# Shaping a minibinder against EngB

The target is the probable GTP-binding protein EngB from Bacteroidota, and the sequence shown may represent one domain of it.

Target sequence: MEINSGTYLASYVREEQCPQGEIPEIAFIGRSNVGKSSLINMLCGMKDLAKTSKQPGKTQKLNYFVINESWHLVDLPGYGYAKISQKTREEWSKMIRYYLRHRKQLYTAFVLIDARHTLQKIDEEFVNWCGAEGIPIAIIYTKADKTKEKELEYNIRKIEEKFLKTWEELPRRFITSSISNMGREEILAYIDEVINKKPQTP

The binder is a helical miniprotein of 73 residues.

Starting sequence: MSIEEFWRRRGGSGAVDFALLRVYLKRFEDAKTKEEKRKIIEEQLSYFDPETLDFILSLFGAKSIEELLESVR

A model of the two together, with the target as the first chain:
């Protein structure tokens, strides 16, 4: 898929406010500082389309972008931000889970996981929750350029061993670096396949 | 089996079809008339691989696309 345009549409605080109709949505979520904004900008070939939020106390929102005038990229709030109250974290989690469960236009949610480290419990719990709830996810391993190839392969293998305790077959997965554009074309091809799938041949 | 179990079994191999299945089922549930439901079946079931198609048919208790179409005439 070529990206010919990408523009900010709006931000919403609840699923019920999001655009009505049948325009396909592709969502992105992960822990704070996983590199989500950099990945979105790399995918769209744009410098500042998605912005890194470092403003504590701001209301977390569903950020919508129109891509190629034909589909929506949805930048979901990150999970696991430690510097907010437990009550705020719970409200936020309810909003995210409601979107993922009820959003009719959601074709895929990409879950970003930092490949430099061992699997965090909150990432494991979130991915397994998606499996239990039938949320169509794919996994993006971010920051692959920050780790030597052997260490990266080892880290990903250890992460996926934990997922295979629950999943019979893992979701689709991608290895990415926003610095080198690693994984960009594979992710865009997957989005194209999901949104524009052709009829099956016998 | 449930849709969630089907998802966890198919994983990456069925990821594209599972995304479409979820969208398909939500559209089908929202359809107001039998004609709308039949149109969804005719337009979209050809997009699924054989394993996913068999799963859809089993959810509706049908043995074929034709039998499914008859159930919503």
């Amino acid at each position: 898929m070529e990206i010919n345009s990408g523009t900010y549409l709006a931000s919403y605080v609840r699923e019920e406010q999001c655009p009505q109709g049948e325009i396909p949505e592709i969502a992105f979520i992960g822990r704070s500082n996983v590199g989500k904004s950099s990945l979105i900008n790399m995918l769209c070939g744009m410098k500042d389309l998605a912005k890194t939020s470092k403003q504590p106390g701001k209301t977390q929102k569903l950020n919508y972008f129109v891509i190629n005038e034909s589909w929506h990229l949805v930048d979901l709030p990150g999970y696991g931000y430690a510097k907010i109250s437990q009550k705020t974290r719970e409200e936020w989690s309810k909003m995210i889970r409601y979107y993922l469960r009820h959003r009719k236009q959601l074709y895929t949610a990409f879950v970003l996981i930092d490949a430099r480290h061992t699997l965090q419990k909150i990432d494991e719990e979130f991915v397994n929750w998606c499996g239990a709830e039938g949320i169509p996810i794919a996994i993006i391993y971010t920051k692959a350029d920050k780790t030597k190839e052997k260490e990266l392969e080892y880290n990903i293998r250890k992460i996926e061993e934990k997922f295979l305790k629950t999943w019979e077959e893992l979701p689709r997965r991608f290895i990415t670096s926003s610095i080198s554009n690693m994984g960009r074309e594979e992710i865009l091809a997957y989005i194209d396949e999901v949104i524009n799938k052709k009829p099956q041949t016998p | 089996m449930s849709i969630e179990e089907f998802w966890r079994r198919r994983g990456g191999s069925g990821a594209v079809d599972f995304a479409l299945l979820r969208v398909y089922l939500k559209r089908f549930e929202d359809a107001k008339t039998k004609e709308e439901k039949r149109k969804i079946i005719e337009e979209q079931l050809s997009y699924f691989d054989p394993e996913t198609l068999d799963f859809i048919l089993s959810l509706f208790g049908a043995k074929s696309i034709e039998e499914l179409l008859e159930s919503v005439r």

The site on EngB spans the segment from Leu100 to Thr108, the stretch from Cys130 to Ile137, a loop around Trp167 and Glu169, and the last helix and tail, from Tyr190 onward. It offers a mixture of nonpolar surface, charged side chains and exposed backbone. All structures and binding effects described here come from computation rather than measurement.

Each trial makes one or more replacements in the running best, which at first is the starting design.

## Trial 1: A19V/L20F/F48L

What happens when binder Ala19 and Leu20 in helix 2 become valine and phenylalanine, and loop residue Phe48 becomes leucine?

Prediction: The combination is computed to be unfavorable. In the running best, Leu20 rests against target Lys197, Ala19 grazes the target around Tyr107 and Pro136, and Phe48 lightly touches the target's tail. The variant cannot be placed reliably, so its contacts are unknown. Larger side chains may crowd helix 2 against the target, but no single replacement can be blamed.

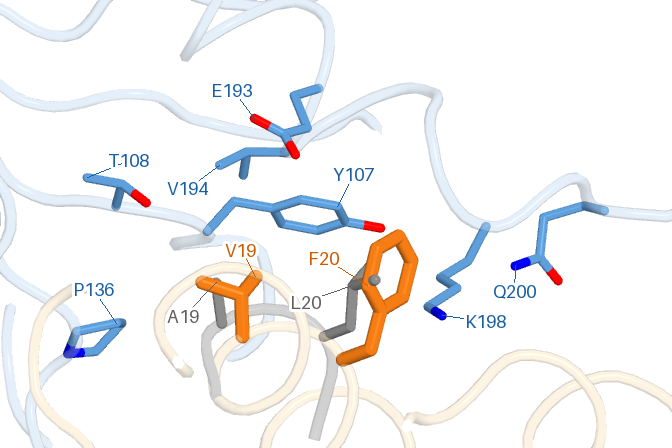
L20F and A19V near target Tyr107, Pro136 and Val194, with old side chains in gray, new ones in orange and target residues in blue. In every panel, a dashed line is a polar contact in that particular model; the description keeps to bonds found in a majority of the models.

## Trial 2: K26M

How does methionine fare in place of binder Lys26 in helix 2?

Prediction: It comes out about level and is not kept. Lys26 hydrogen-bonds to the backbone of target Arg101 and lies against target Lys104. Methionine gives up that bond and touches target His102 and Lys104, while binder Arg22 gains a hydrogen bond to the backbone of target Arg103. The gains and the loss may roughly cancel.

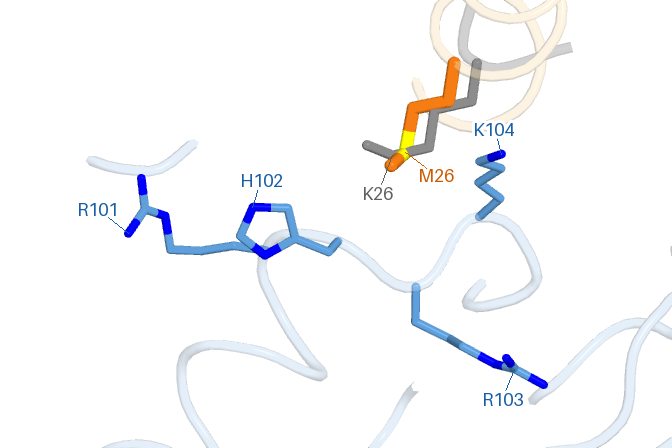
K26M beside target Arg101, His102, Arg103 and Lys104.

## Trial 3: R27A

What follows when binder Arg27 in helix 2 becomes alanine?

Prediction: The variant comes out behind. Arg27 hydrogen-bonds to target Tyr107, which alanine's methyl group cannot do. Losing that bond is a plausible cause, although the variant's position on the target is uncertain.

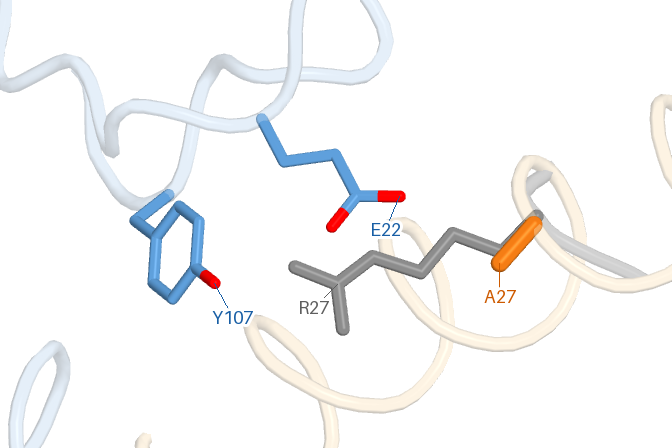
R27A with target Glu22 and Tyr107.

## Trial 4: V16W/L20D/Y47N

How does the binder respond to tryptophan at 16 and aspartate at 20 in helix 2, with asparagine at 47 in helix 3?

Prediction: This set is computed to be strongly unfavorable. Val16 normally nestles among target Tyr190, Glu193, Val194 and Lys197. Leu20 also meets target Lys197, and Tyr47 lies along the target's tail from Lys197 to Pro199. No dependable bound arrangement emerges for the variant. Tryptophan may be too bulky, and the two polar replacements probably remove useful nonpolar surface.

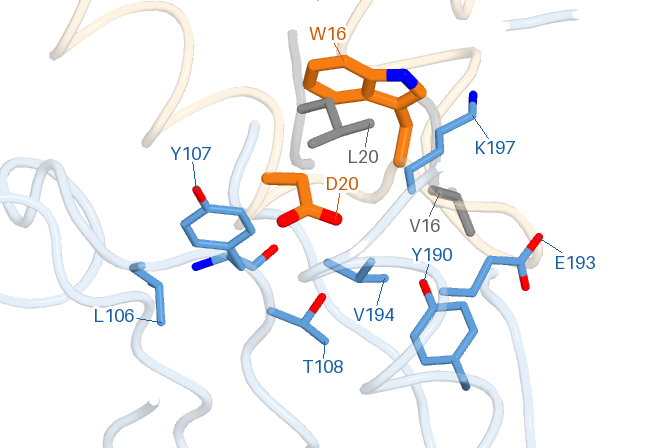
V16W and L20D, overlaid on the earlier design's pose, near target Tyr107, Tyr190, Val194 and Lys197.

## Trial 5: F48N

What does asparagine do in place of the binder's loop residue Phe48?

Prediction: It falls far behind in the prediction. Phe48 only brushes target Lys197 and Gln200, and the variant has no reliable placement, so contacts do not explain so large a loss. The ring may instead support the binder's own fold near the target's tail.

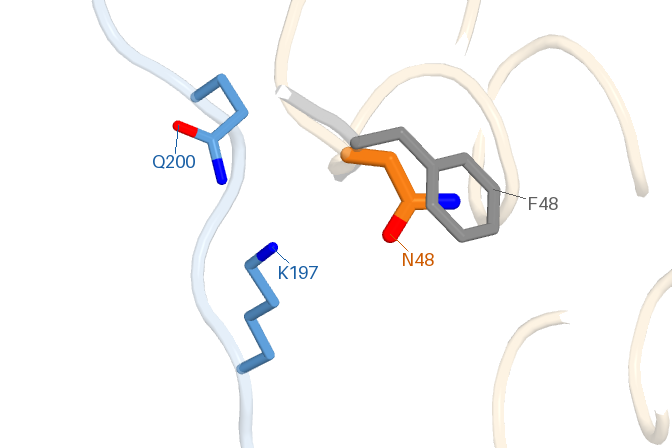
F48N, superimposed on the earlier pose, with target Lys197 and Gln200.

## Trial 6: R9Y/V16H/V23I

What is the effect of tyrosine at binder position 9 in helix 1, with histidine at 16 and isoleucine at 23 in helix 2?

Prediction: The computed effect is unfavorable. Arg9 forms a salt bridge with target Glu168, Val16 sits against the target's last helix, and Val23 touches target Tyr107. The new contacts are uncertain. Tyrosine cannot keep the salt bridge, and histidine may fit poorly where compact valine sat, but these effects are not separated.

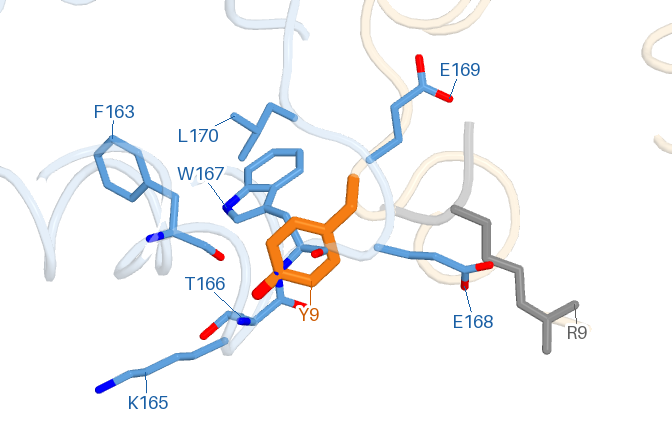
R9Y, overlaid on the earlier pose, near target Trp167, Glu168 and Glu169.

## Trial 7: W7L/R9N/V16Y

What if binder Trp7 and Arg9 in helix 1 become leucine and asparagine, while Val16 becomes tyrosine?

Prediction: The design comes out far behind. Trp7 spreads across target Gly134 to Ile137 and Trp167, and hydrogen-bonds to the backbone of target Ile135. Leucine has neither that broad ring nor its hydrogen-bond donor. The other replacements remove the charge facing target Glu168 and add bulk at 16. Any of these could contribute, and the variant cannot be positioned with confidence.

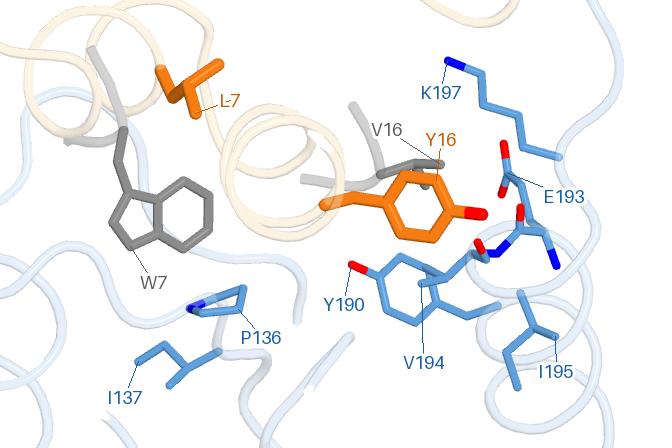
V16Y and W7L, laid onto the earlier pose, with target Pro136, Ile137, Tyr190 and Val194.

## Trial 8: R22F

How does phenylalanine compare with binder Arg22 in helix 2?

Prediction: It is computed to be highly unfavorable. Arg22 leans on target Pro136 and hydrogen-bonds to the backbone of target Leu100 and Arg101. Arginine's guanidinium group suits a cluster of carbonyl oxygens, to which a phenyl ring can donate no hydrogen bonds. That difference probably explains the loss, though no trustworthy complex is obtained.

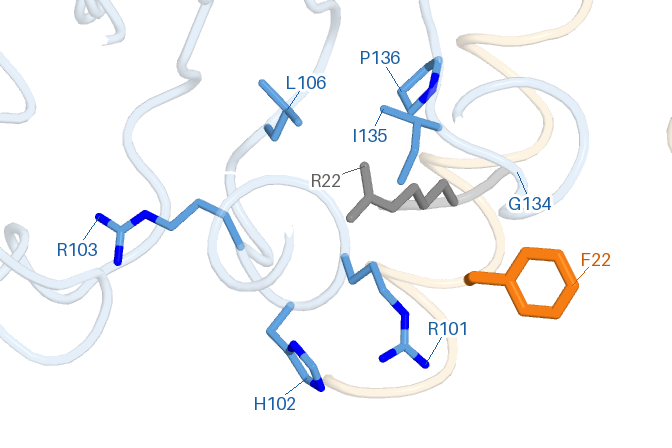
R22F, superimposed on the earlier pose, near target Arg101, Leu106 and Pro136.

## Trial 9: S13F/K26F/S46R

What comes of phenylalanines at binder positions 13 and 26 in helix 2, plus arginine at 46 in helix 3?

Prediction: Together they come out behind. Ser13 hydrogen-bonds to target Glu169, and Ser46 pairs its backbone with that of target Gln200. Neither successor holds a steady contact. Phe26 touches target His102 and Lys104 but lacks lysine's bond to target Arg101. Backbone hydrogen bonds from binder Arg8 to target Glu168 and from binder Tyr47 to target Lys197 also disappear, suggesting that the interface loosens near both former serines.

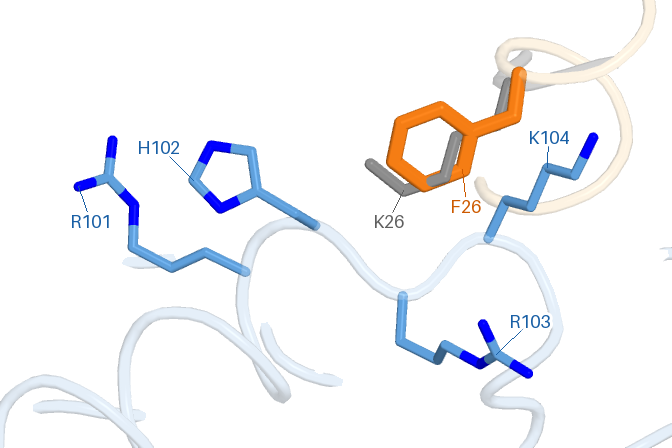
K26F with target Arg101, His102, Arg103 and Lys104.

## Trial 10: L20Y/R22Q/Y47E

How does the binder fare with tyrosine at 20, glutamine at 22 and glutamate at 47?

Prediction: The combination is computed to be very unfavorable. It alters Leu20 and Tyr47, both against target Lys197, along with Arg22, and leaves the binding arrangement unresolved. Shorter, neutral glutamine may miss the target backbone that arginine reaches, while glutamate offers the tail less nonpolar surface than tyrosine.

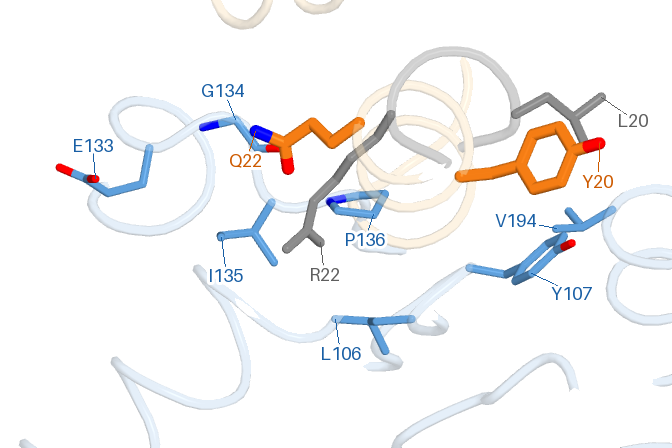
R22Q and L20Y, overlaid on the earlier pose, near target Leu106, Tyr107, Pro136 and Val194.

## Trial 11: R9A/R10N/F48H

What happens when binder Arg9 and Arg10 in helix 1 become alanine and asparagine, and Phe48 becomes histidine?

Prediction: This variant lands far behind, leaving the starting design as the running best. Arg9 pairs with target Glu168, whereas Arg10 only skims target Glu169 and Phe48 the tail. The new contacts cannot be assigned. Removing positive charge beside an acidic loop may hurt, as may a more polar residue at 48.

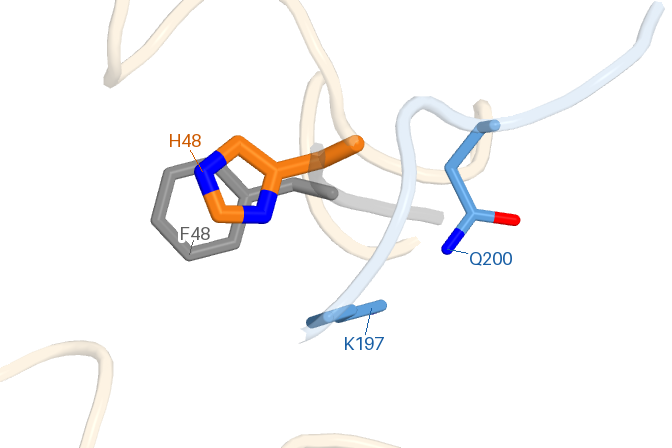
F48H, laid onto the earlier pose, beside target Lys197 and Gln200.

## Trial 12: K26F

What does phenylalanine at binder position 26 do on its own?

Prediction: It comes out far ahead and becomes the running best. Phe26 trades lysine's bond to target Arg101 for contact with target His102, and stays against target Lys104. Binder Arg22 gains a hydrogen bond to the backbone of target Arg103.

Methionine has the same partners and also removes the positive charge, yet comes out level. The advantage may therefore lie in how a flat, rigid ring fits between histidine and lysine. This result also suggests that S13F, S46R or both mask the benefit in trial 9.

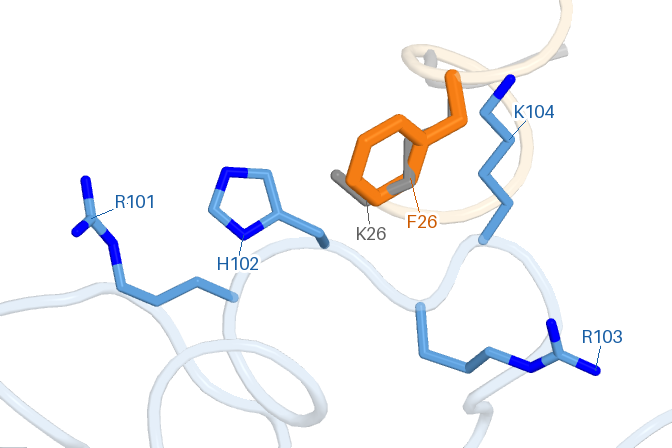
K26F beside the target segment from Arg101 to Lys104.

## Trial 13: R27P

With Phe26 in place, how does proline fare at binder position 27?

Prediction: Proline is computed to be strongly unfavorable. In this running best, Arg27 forms a salt bridge with target Glu22. Proline removes the charge and lacks the backbone NH needed within a helix, so it may also distort helix 2. The variant has no dependable placement.

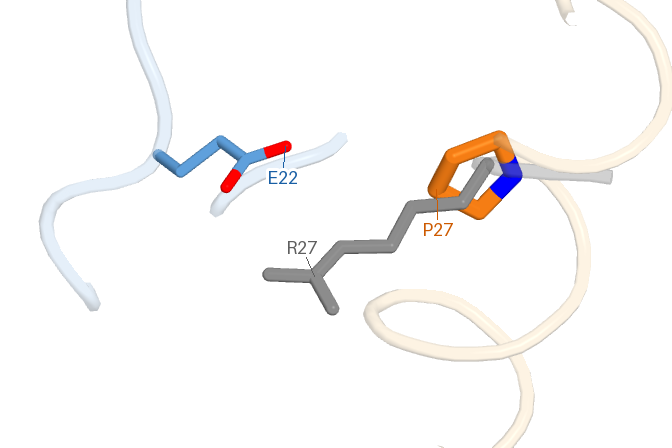
R27P, superimposed on the earlier pose, with target Glu22.

## Trial 14: E4Q/R9K/F28Y

What follows from glutamine at 4 and lysine at 9 in binder helix 1, with tyrosine at 28 in helix 2?

Prediction: The set is computed to be about neutral and is not carried forward. Gln4 touches target Ala132 and Glu133 as Glu4 does, and Lys9 takes over arginine's contact with target Glu168. Neither ring at 28 steadily engages the target. The preserved contacts fit the unchanged outcome.

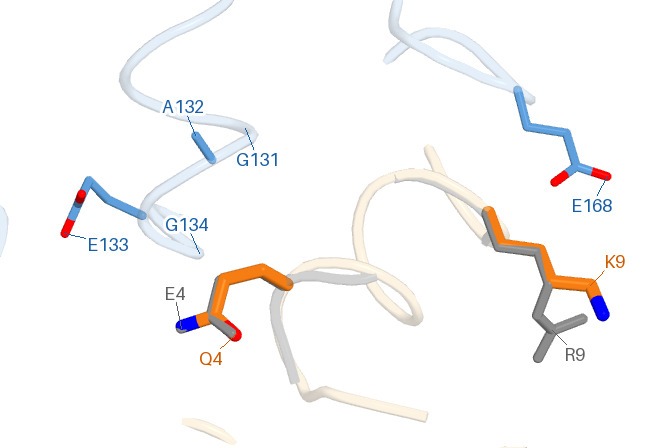
E4Q and R9K near target Ala132, Glu133 and Glu168.

## Trial 15: R9K/Y47L/I56V

What if lysine at binder position 9 is joined by leucine at 47 in helix 3 and valine at 56 in helix 4?

Prediction: The design comes out ahead, and all three replacements enter the running best. Leu47 keeps the backbone hydrogen bond to target Lys197 and adds one to target Gln200. It still lies against target Lys198 and Pro199, though no longer against Lys197. Lys9 stays beside target Glu168, and position 56 has no steady target contact before or after. A better fit to the tail is plausible, but Y47L is not tested alone.

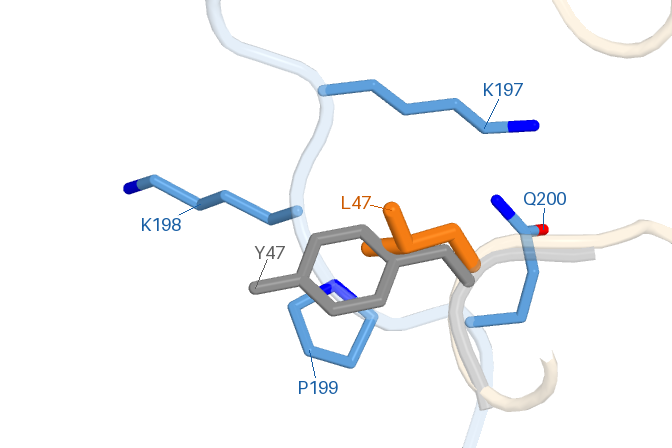
Y47L alongside target Lys197, Lys198, Pro199 and Gln200.

## Trial 16: Y24F

What is the effect of changing binder Tyr24 in helix 2 to phenylalanine?

Prediction: The replacement is computed to be favorable and joins the running best. Neither residue makes a lasting contact with the target, so the interface does not explain the gain. Removing the hydroxyl may improve packing within the binder.

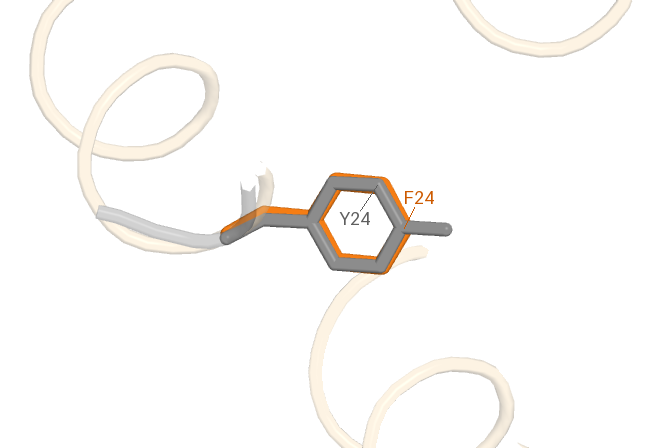
Y24F, with no target residue close enough to be drawn.

## Trial 17: R22K/V23I/L47F

How do lysine at 22, isoleucine at 23 and phenylalanine at 47 affect the binder?

Prediction: They come out far behind and are not kept. In the running best, Arg22 hydrogen-bonds to the backbone of target Leu100, Arg101, Arg103 and Leu106, and rests on target Pro136. Lys22 instead bonds only to the backbone of target Gly134. Ile23 retains contact with target Tyr107. Phe47 keeps its backbone bond and its contact with target Pro199, but lies against target Lys197 in place of Lys198. The lost arginine network is the likeliest cause, although R22K is not isolated.

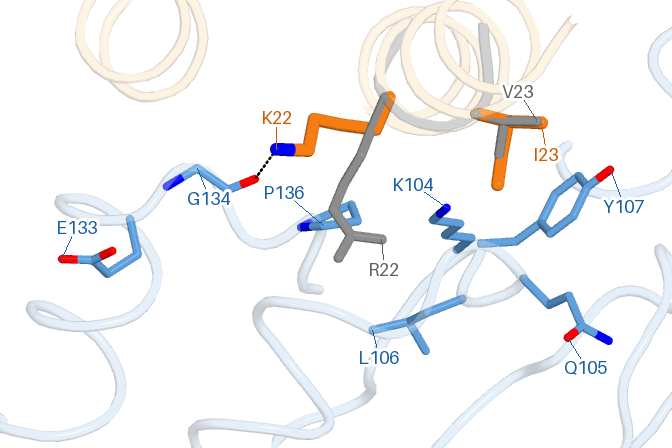
R22K and V23I near target Leu106, Tyr107, Gly134 and Pro136.

## The design with R9K/Y24F/K26F/Y47L/I56V

The overall best is the design from trial 16. It comes out far ahead of the start in the prediction, and its interface is modelled with confidence.

Final sequence: MSIEEFWRKRGGSGAVDFALLRVFLFRFEDAKTKEEKRKIIEEQLSLFDPETLDFVLSLFGAKSIEELLESVR

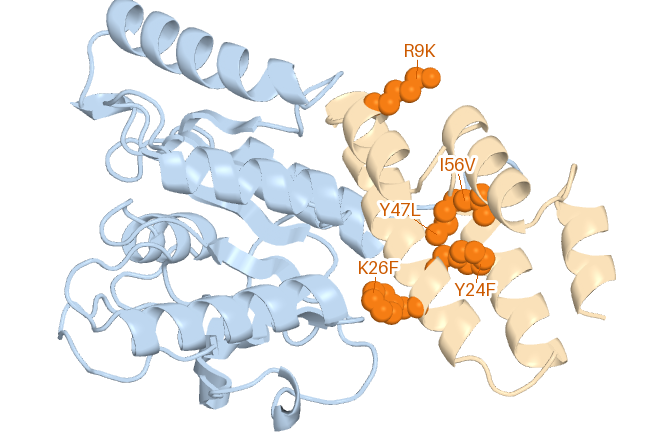
The whole final complex, with the target in pale blue, the binder in pale orange and side chains that differ from the start as orange spheres.

## What EngB wants from a binder

The predictions favor a helix 2 that presents arginine at 22 to the target backbone between Leu100 and Leu106, and phenylalanine at 26 to target His102 and Lys104. Positive charge alone appears insufficient at 22, and methionine does not match the ring at 26. Aliphatic binder residues Val16, Leu20 and Val23 cover the target's last helix, Lys197 and Tyr107, while binder Asp17 and Asp30 pair with target Lys197 and Lys104.

Binder Trp7 and Phe18 lay aromatic rings over the target's Pro136 region, and binder Arg8, Gly12 and Ser13 hydrogen-bond to target residues Glu168 to Leu170. Binder Ser46 and Leu47 hold the target's tail through backbone bonds and nonpolar contact. Support for these positions, and for the aliphatic and acidic ones, comes only from modelled contacts or combined replacements.

The predictions also favor keeping arginine or lysine at binder position 9, arginine at 27, and phenylalanine at 24 and 48, even though those two rings have little or no target contact. They argue against replacing Arg22, putting alanine or proline at 27, or making 48 polar. More tentatively, they disfavor large rings at 16, shrinking Trp7, short polar side chains at 47, and enlarging the serines at 13 and 46.